Target, the S4 domain-containing protein YaaA: MIIIKYFTIVGDCITLGQFLKEESIVSSGGQAKFYLQDNPVTLNGALENRRGKKIRVGDHLLVDGQEYEFRRED

Starting binder, a nanobody (VHH): QVQLQESGGGLVQPGGSLRLSCAASGSFDLILDGGWYRQAPGKQREQVATIFLSGGPMYADSVKGRFTISRDNAKNTVYLQMNSLKPEDTAVYYCNANFLGPRRRLASSWGQGTQVTVSS

Backbone model:
């Protein structure tokens, strides 16, 4: 069963690498680079492998078999 | 191991409509998201529409209000209803889908493309 998860962005955006660290998928930015080389992710349906890619409110990310929807902190 | 088959392309007059279908077959557990891209001669492939696992859609600005993406998970099929077609919509349309494969690995597949031509 696939569950859609929500992630709250503090500020304007979060980078893909920072998101991977915040979710404990990787432990460092260096690990994020290698993770993305070996593990495809999609941002809004398009493959993304750059850890510096900015993710914003309303974006959808597929990673580790999970869909994340990004939303604003209130 | 996952095959996407597009259908529904063709020649249509400006203002006309077409409905594209993208049927997935092969070894997979679930379509996670699916979408349509298009490529006109001499141009880069561009994202047209994507439908997410949630059922929510996303559209390129150039097609909002004219195109509708939908999915039928029971048939493993993604649809694109194209209304009010314009000559600038002329392109080869490609289906793309991302799947949950064995061991929960993300896999991506592309169809072969279907020609859409809008001309009087």
């Amino acid at each position: 069963m696939i569950i859609i998860k929500y992630f709250t962005i503090v500020g304007d955006c979060i980078t893909l690498g920072q998101f991977l660290k915040e979710e404990s998928i990787v432990s460092s930015g260096g690990q994020a680079k290698f993770y993305l080389q070996d593990n495809p992710v999609t941002l809004n349906g398009a493959l993304e492998n750059r850890r510096g890619k900015k993710i914003r409110v309303g974006d959808h990310l597929l990673v580790d078999g999970q869909e994340y929807e990004f939303r604003r902190e209130d | 191991q996952v095959q996407l088959q597009e259908s529904g392309g063709g020649l249509v007059q400006p203002g006309g409509s077409l409905r594209l279908s993208c049927a997935a077959s092969g070894s997979f557990d679930l379509i996670l998201d699916g979408g349509w891209y298009r490529q006109a001669p001499g141009k880069q492939r561009e994202q047209v529409a994507t439908i997410f696992l949630s059922g929510g859609p996303m559209y390129a600005d150039s097609v909002k209000g004219r195109f509708t993406i939908s999915r039928d998970n029971a048939k493993n099929t993604v649809y694109l209803q194209m209304n009010s077609l314009k000559p600038e919509d002329t392109a080869v349309y490609y289906c793309n889908a991302n799947f949950l494969g064995p061991r929960r690995r993300l896999a991506s597949s592309w169809g072969q493309g279907t020609q859409v031509t809008v001309s009087s």

The site on YaaA combines strand residues (Val41, Thr42, Ala46, Leu47, His60, Leu62, Glu67), loop residues (Ile2, Ile4, Pro40, Asn44, Gly45, Asp64, Gly65) and the helical Asp38. Nanobody numbering is sequential, and all replacements are in the nanobody. Every structure and effect on binding described here is a computed estimate, presumably reasonable but not measured.

The first design carries R104Y in CDR3, where arginine grazes target Asp64, Gly65 and Gln66. Predicted affinity is essentially unchanged, and the starting sequence remains the running best. Tyrosine makes no lasting contact, suggesting that those glancing interactions contribute little at this stage.

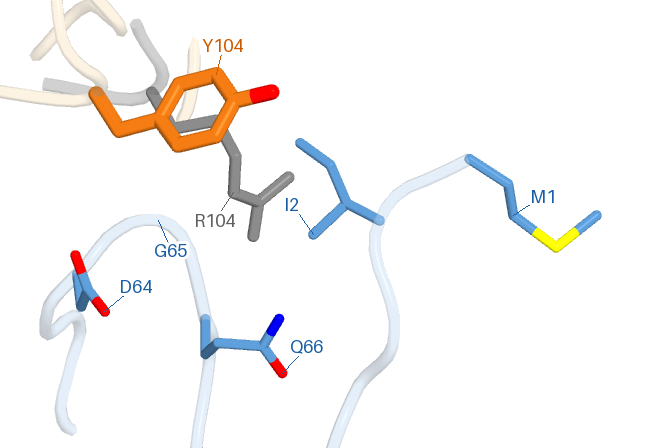
R104Y near target Asp64, Gly65 and Gln66, with the old side chain gray, the new one orange and target residues blue. Only one of the repeated predictions is pictured each time, with dashes for its possible hydrogen bonds; a bond that most other predictions lack is treated as absent in the text.

L106M changes a CDR3 leucine that rests against target Pro40 and Val41. The modelled interface improves, and this design becomes the running best. Methionine lies against target Val41, Thr42 and Leu62; its flexible, unbranched side chain probably reaches further across this largely nonpolar patch.

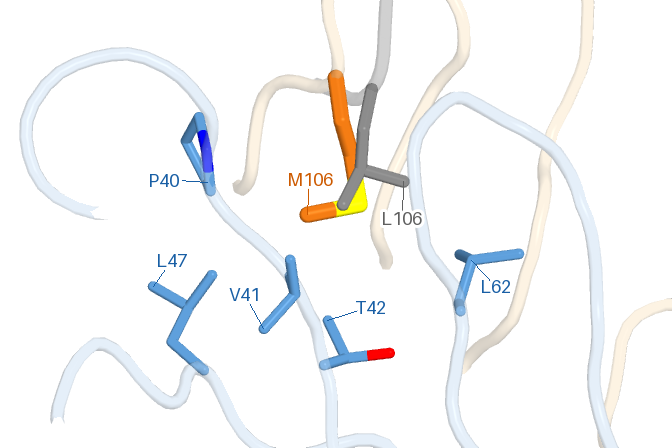
L106M with target Pro40, Val41, Thr42 and Leu62.

L32Y+M106Y alters CDR1 Leu32, which contacts target Leu62, together with the methionine on target Val41, Thr42 and Leu62. Predicted affinity is far lower, and the pair is dropped. No reliable binding arrangement emerges. The rings may crowd the surface around Leu62, although neither can be blamed individually.

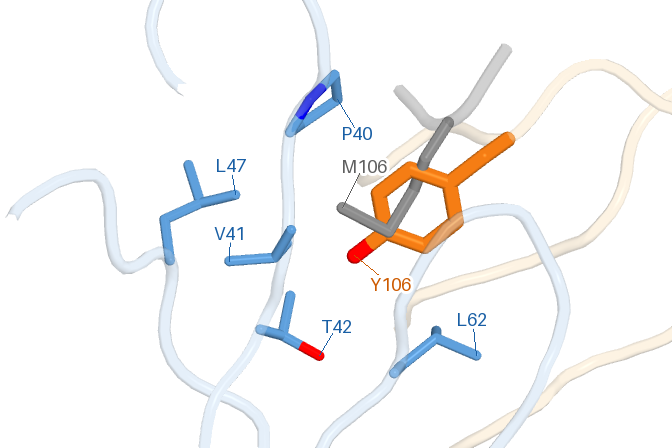
M106Y with target Val41, Thr42 and Leu62.

In S108N, the CDR3 serine being replaced sits against target Leu47. This design is expected to be a weaker binder, so serine stays. Asparagine still meets Leu47, but nanobody Asn98 loses its packing on target Thr42 and its hydrogen bond to the Gly45 backbone. The larger side chain may disturb the seating of the loop.

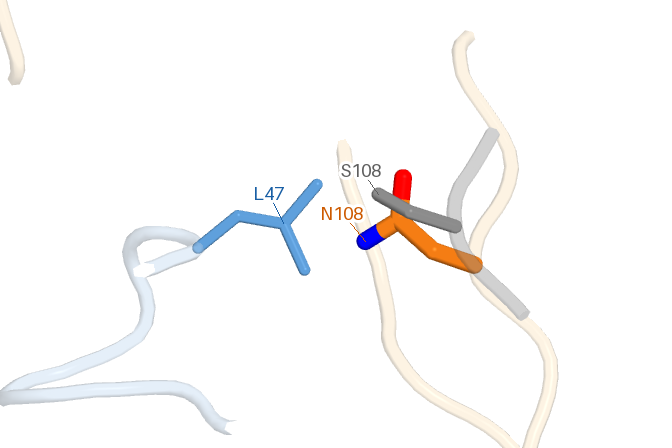
S108N beside target Leu47.

T50K+M106N involves CDR2 Thr50, which brushes target Asn44 and Gly45, and Met106 on the Val41, Thr42 and Leu62 patch. The modelled interface deteriorates sharply, and neither replacement is kept. The nanobody cannot be placed with confidence. A long, charged lysine near the target backbone or a polar amide on a nonpolar surface could each be responsible.

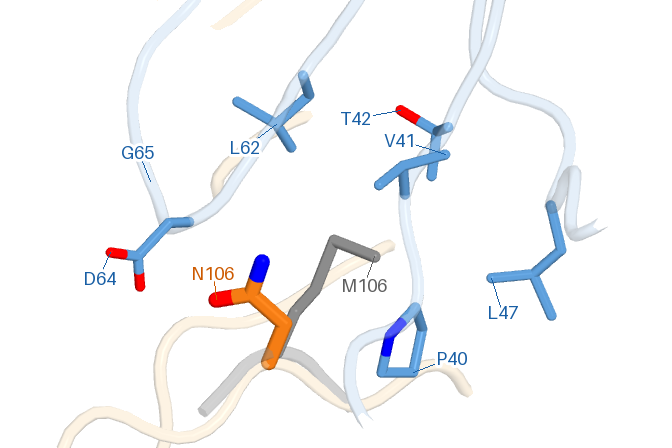
M106N overlaid on the earlier design's pose, with target Val41, Thr42 and Leu62.

F52L removes a CDR2 aromatic ring that lies against target Asn44, His60 and Glu67. A much weaker binder is expected, and phenylalanine is retained. The variant has no dependable pose, plausibly because leucine, though hydrophobic, lacks the broad, flat face that spans these residues.

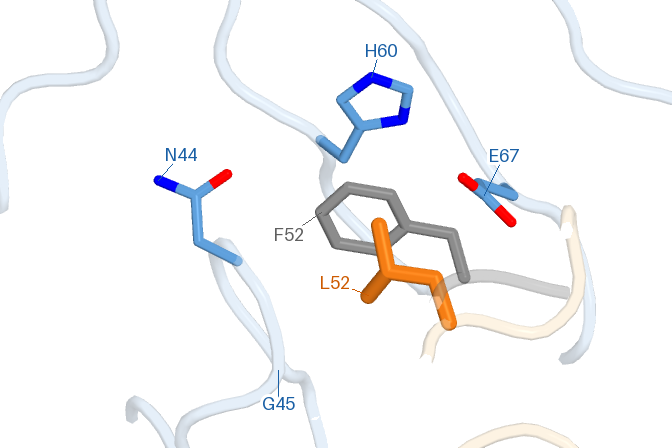
F52L with target Asn44, His60 and Glu67.

L100M concerns a CDR3 leucine with no persistent target contact. Predicted affinity is higher, and the replacement joins L106M in the running best. Methionine only skims target Gly65, too little to explain the gain.

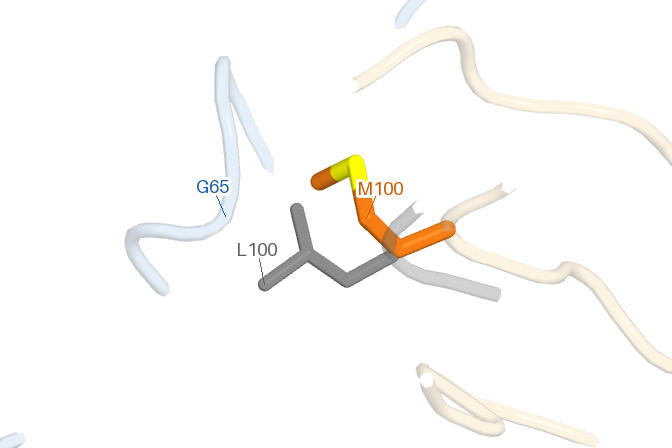
L100M near target Gly65.

D33N acts on the CDR1 aspartate that forms a hydrogen bond with target Thr42. Predicted affinity is much lower, and aspartate stays. Asparagine preserves the bond, but other nanobody contacts shift: Met106 loses target Thr42 and Ser108 loses Leu47, while Met106 gains Leu62 and Ser54 gains Ile4. The effect may therefore lie in how the surrounding loops settle.

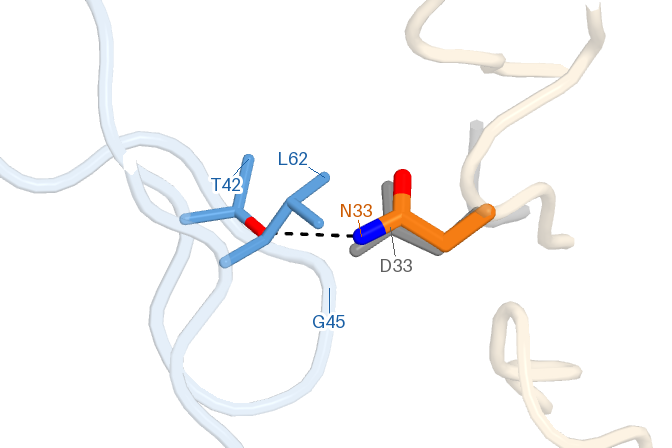
D33N with target Thr42, Gly45 and Leu62.

P102R replaces a CDR3 proline that has no regular contact with YaaA. The modelled interface holds level, leaving the running best as it is. Arginine finds no partner either, consistent with a position outside the binding surface.

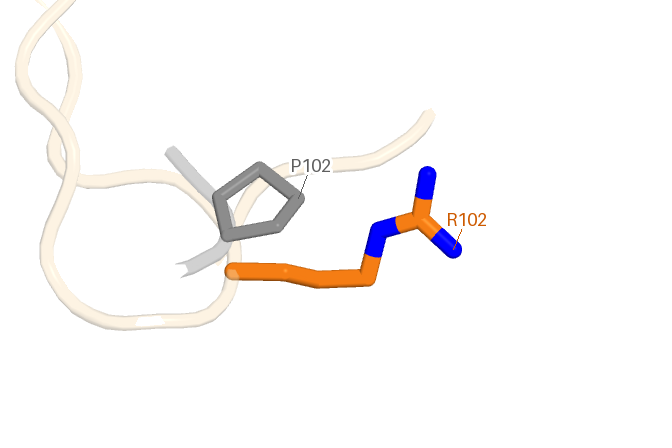
P102R, with no target residue close enough to draw.

F52Y+S108T adds a hydroxyl to the ring on target Asn44, His60 and Glu67, and a methyl group to the serine on target Leu47. Despite the modest chemistry, the modelled interface deteriorates severely and the pair is discarded. No convincing pose is found. Either position may lack room for the addition, but the effects cannot be separated.

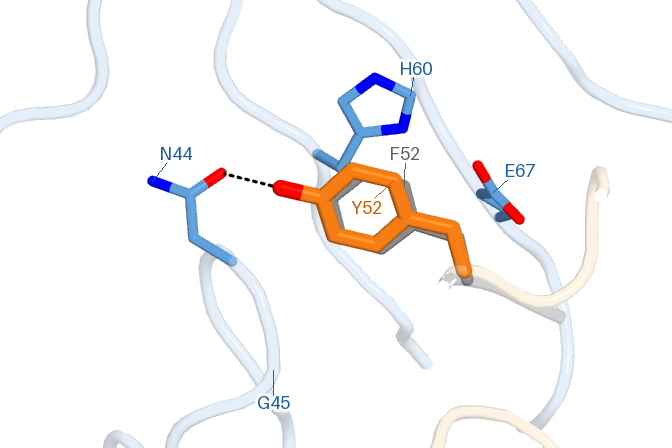
F52Y with target Asn44, His60 and Glu67.

L30R+I31F exchanges adjacent CDR1 residues, neither in sustained contact with the target. This design is expected to be a stronger binder, and both replacements enter the running best. Arg30 just reaches target Gly65, Phe31 stays clear, and nanobody Thr50 gains a hydrogen bond to the target Asn44 backbone. An indirect adjustment of the fit is plausible, with neither replacement separately credited.

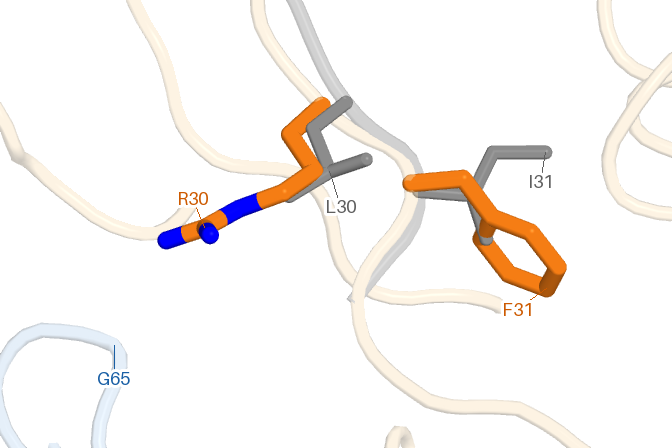
L30R+I31F near target Gly65.

D33S shortens the aspartate, which now both hydrogen bonds to and rests on target Thr42. The modelled interface deteriorates, so the replacement is rejected. Serine has no stable target contact and is probably too short to reach the threonine.

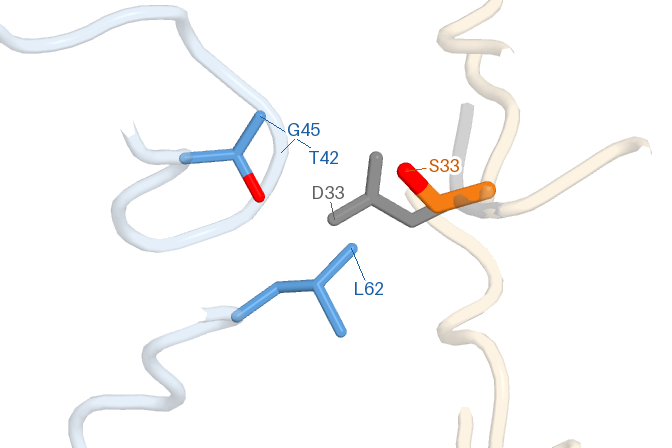
D33S with target Thr42, Gly45 and Leu62.

D33N+M58R combines the amide opposite target Thr42 with replacement of a CDR2 methionine lying on target Asn44. Predicted affinity is lower, and the running best stands. Asn33 keeps the hydrogen bond but not the packing. Arg58 rests on Asn44, hydrogen bonds to it and forms a salt bridge with target Asp59. These additions yield no net benefit, though the accompanying D33N obscures their own worth.

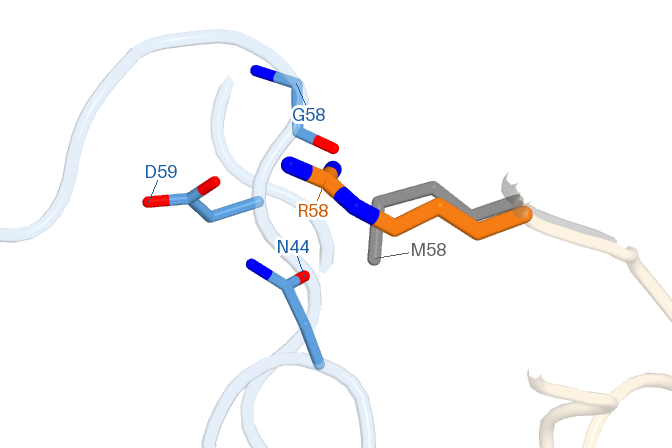
M58R with target Asn44 and Asp59.

D33N+M106L again changes the partner of target Thr42, while restoring leucine in place of the methionine on Val41, Thr42 and Leu62. Predicted affinity is about the same, and the pair is not adopted. Asn33 retains its hydrogen bond, and Leu106 makes only light contact with target Pro40, Thr42 and Leu47. The contacts do not explain this tolerance of two previously less favorable residues; the positions, both near Thr42, may be interdependent.

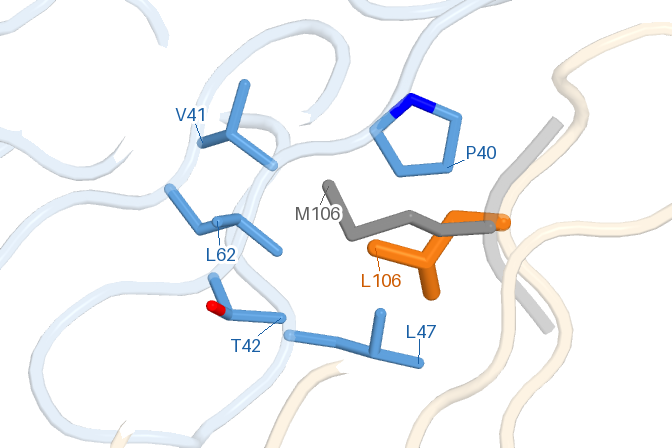
M106L with target Pro40, Val41, Thr42, Leu47 and Leu62.

D33N+G56S pairs the same replacement at target Thr42 with one at a CDR2 glycine that makes no consistent contact. The expectation is a weaker binder, and neither is carried forward. Asn33 still bonds to Thr42 and Ser56 grazes target His60, but nanobody Thr50 loses its bond to the Asn44 backbone and Met106 leaves Thr42. That last loss also occurs with D33N alone, so serine need not be the cause.

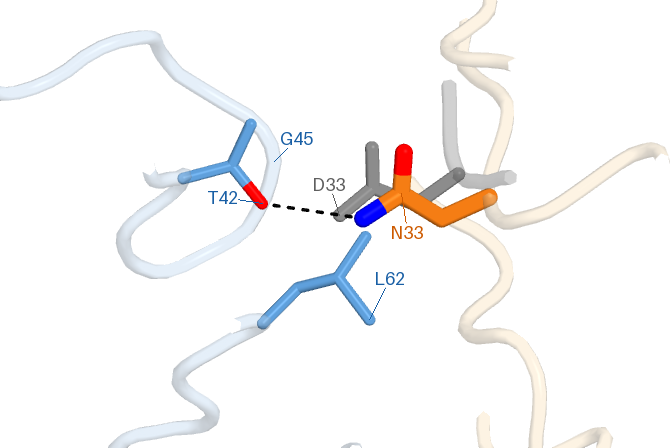
D33N with target Thr42, Gly45 and Leu62.

L53G removes the side chain of a CDR2 leucine that contacts target Ile2 and Leu62 and bonds through its backbone to Glu67. The modelled interface deteriorates, and leucine is kept. The backbone bond survives, and nanobody Arg30 gains one to the target Gly65 backbone, but these apparently cannot offset the lost hydrophobic packing.

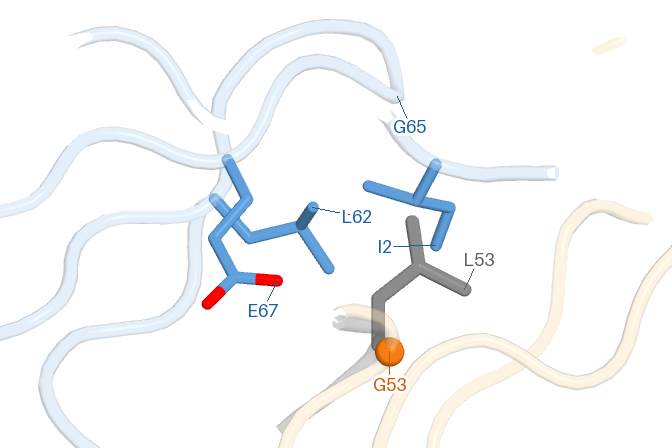
L53G with target Ile2, Leu62, Gly65 and Glu67.

S108P places proline where serine meets target Leu47. Predicted affinity is lower, and the design is set aside. Proline maintains the contact, so its constraint on the backbone, or the loss of the serine hydroxyl, may be the cause.

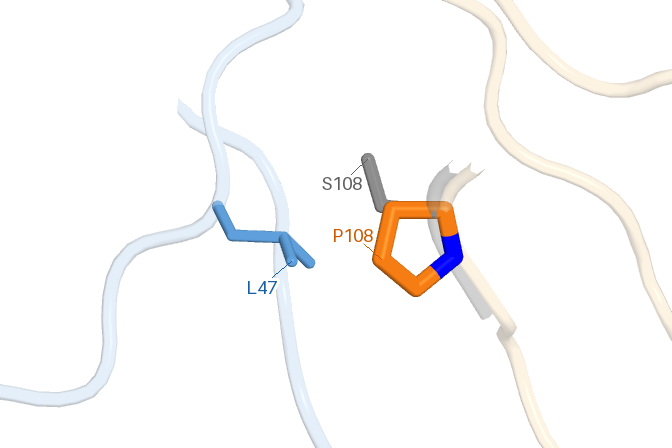
S108P beside target Leu47.

The best design overall is L30R+I31F+L100M+L106M, expected to be a much stronger binder than the starting nanobody, with a moderately confident modelled interface.

Its sequence: QVQLQESGGGLVQPGGSLRLSCAASGSFDRFLDGGWYRQAPGKQREQVATIFLSGGPMYADSVKGRFTISRDNAKNTVYLQMNSLKPEDTAVYYCNANFMGPRRRMASSWGQGTQVTVSS

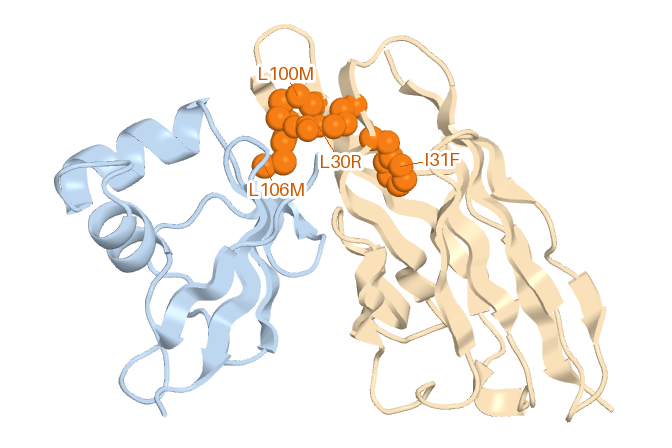
The final complex, with the target pale blue, the nanobody pale orange and side chains that differ from the start as orange spheres.

Against YaaA, the predictions favor hydrophobic packing framed by hydrogen bonds. The main nonpolar contacts come from nanobody Phe52 across target Asn44, His60 and Glu67, Leu53 on Ile2 and Leu62, Leu32 on Leu62, and a flexible Met106 over Val41, Thr42 and Leu62. Aspartate is preferred at position 33 opposite target Thr42, with asparagine matching it only alongside Leu106, and a small serine is preferred at 108 beside target Leu47.

In the final model, nanobody Gln47, Thr50, Asn98 and Arg105 hydrogen bond to the target backbone at Asn44, Gly45 or Asp38, and Ser54 bonds to Glu67. Arg104 pairs with target Asp64, although it is replaceable early on. Arg30 with Phe31, and Met100, are favored despite little direct contact.

The predictions argue against losing the ring at 52, removing the side chain at 53, shortening residue 33, or placing asparagine or proline at 108. Tyrosine or asparagine at 106, tyrosine at 32 or 52, lysine at 50 and threonine at 108 also warrant caution, though each is seen only in combination.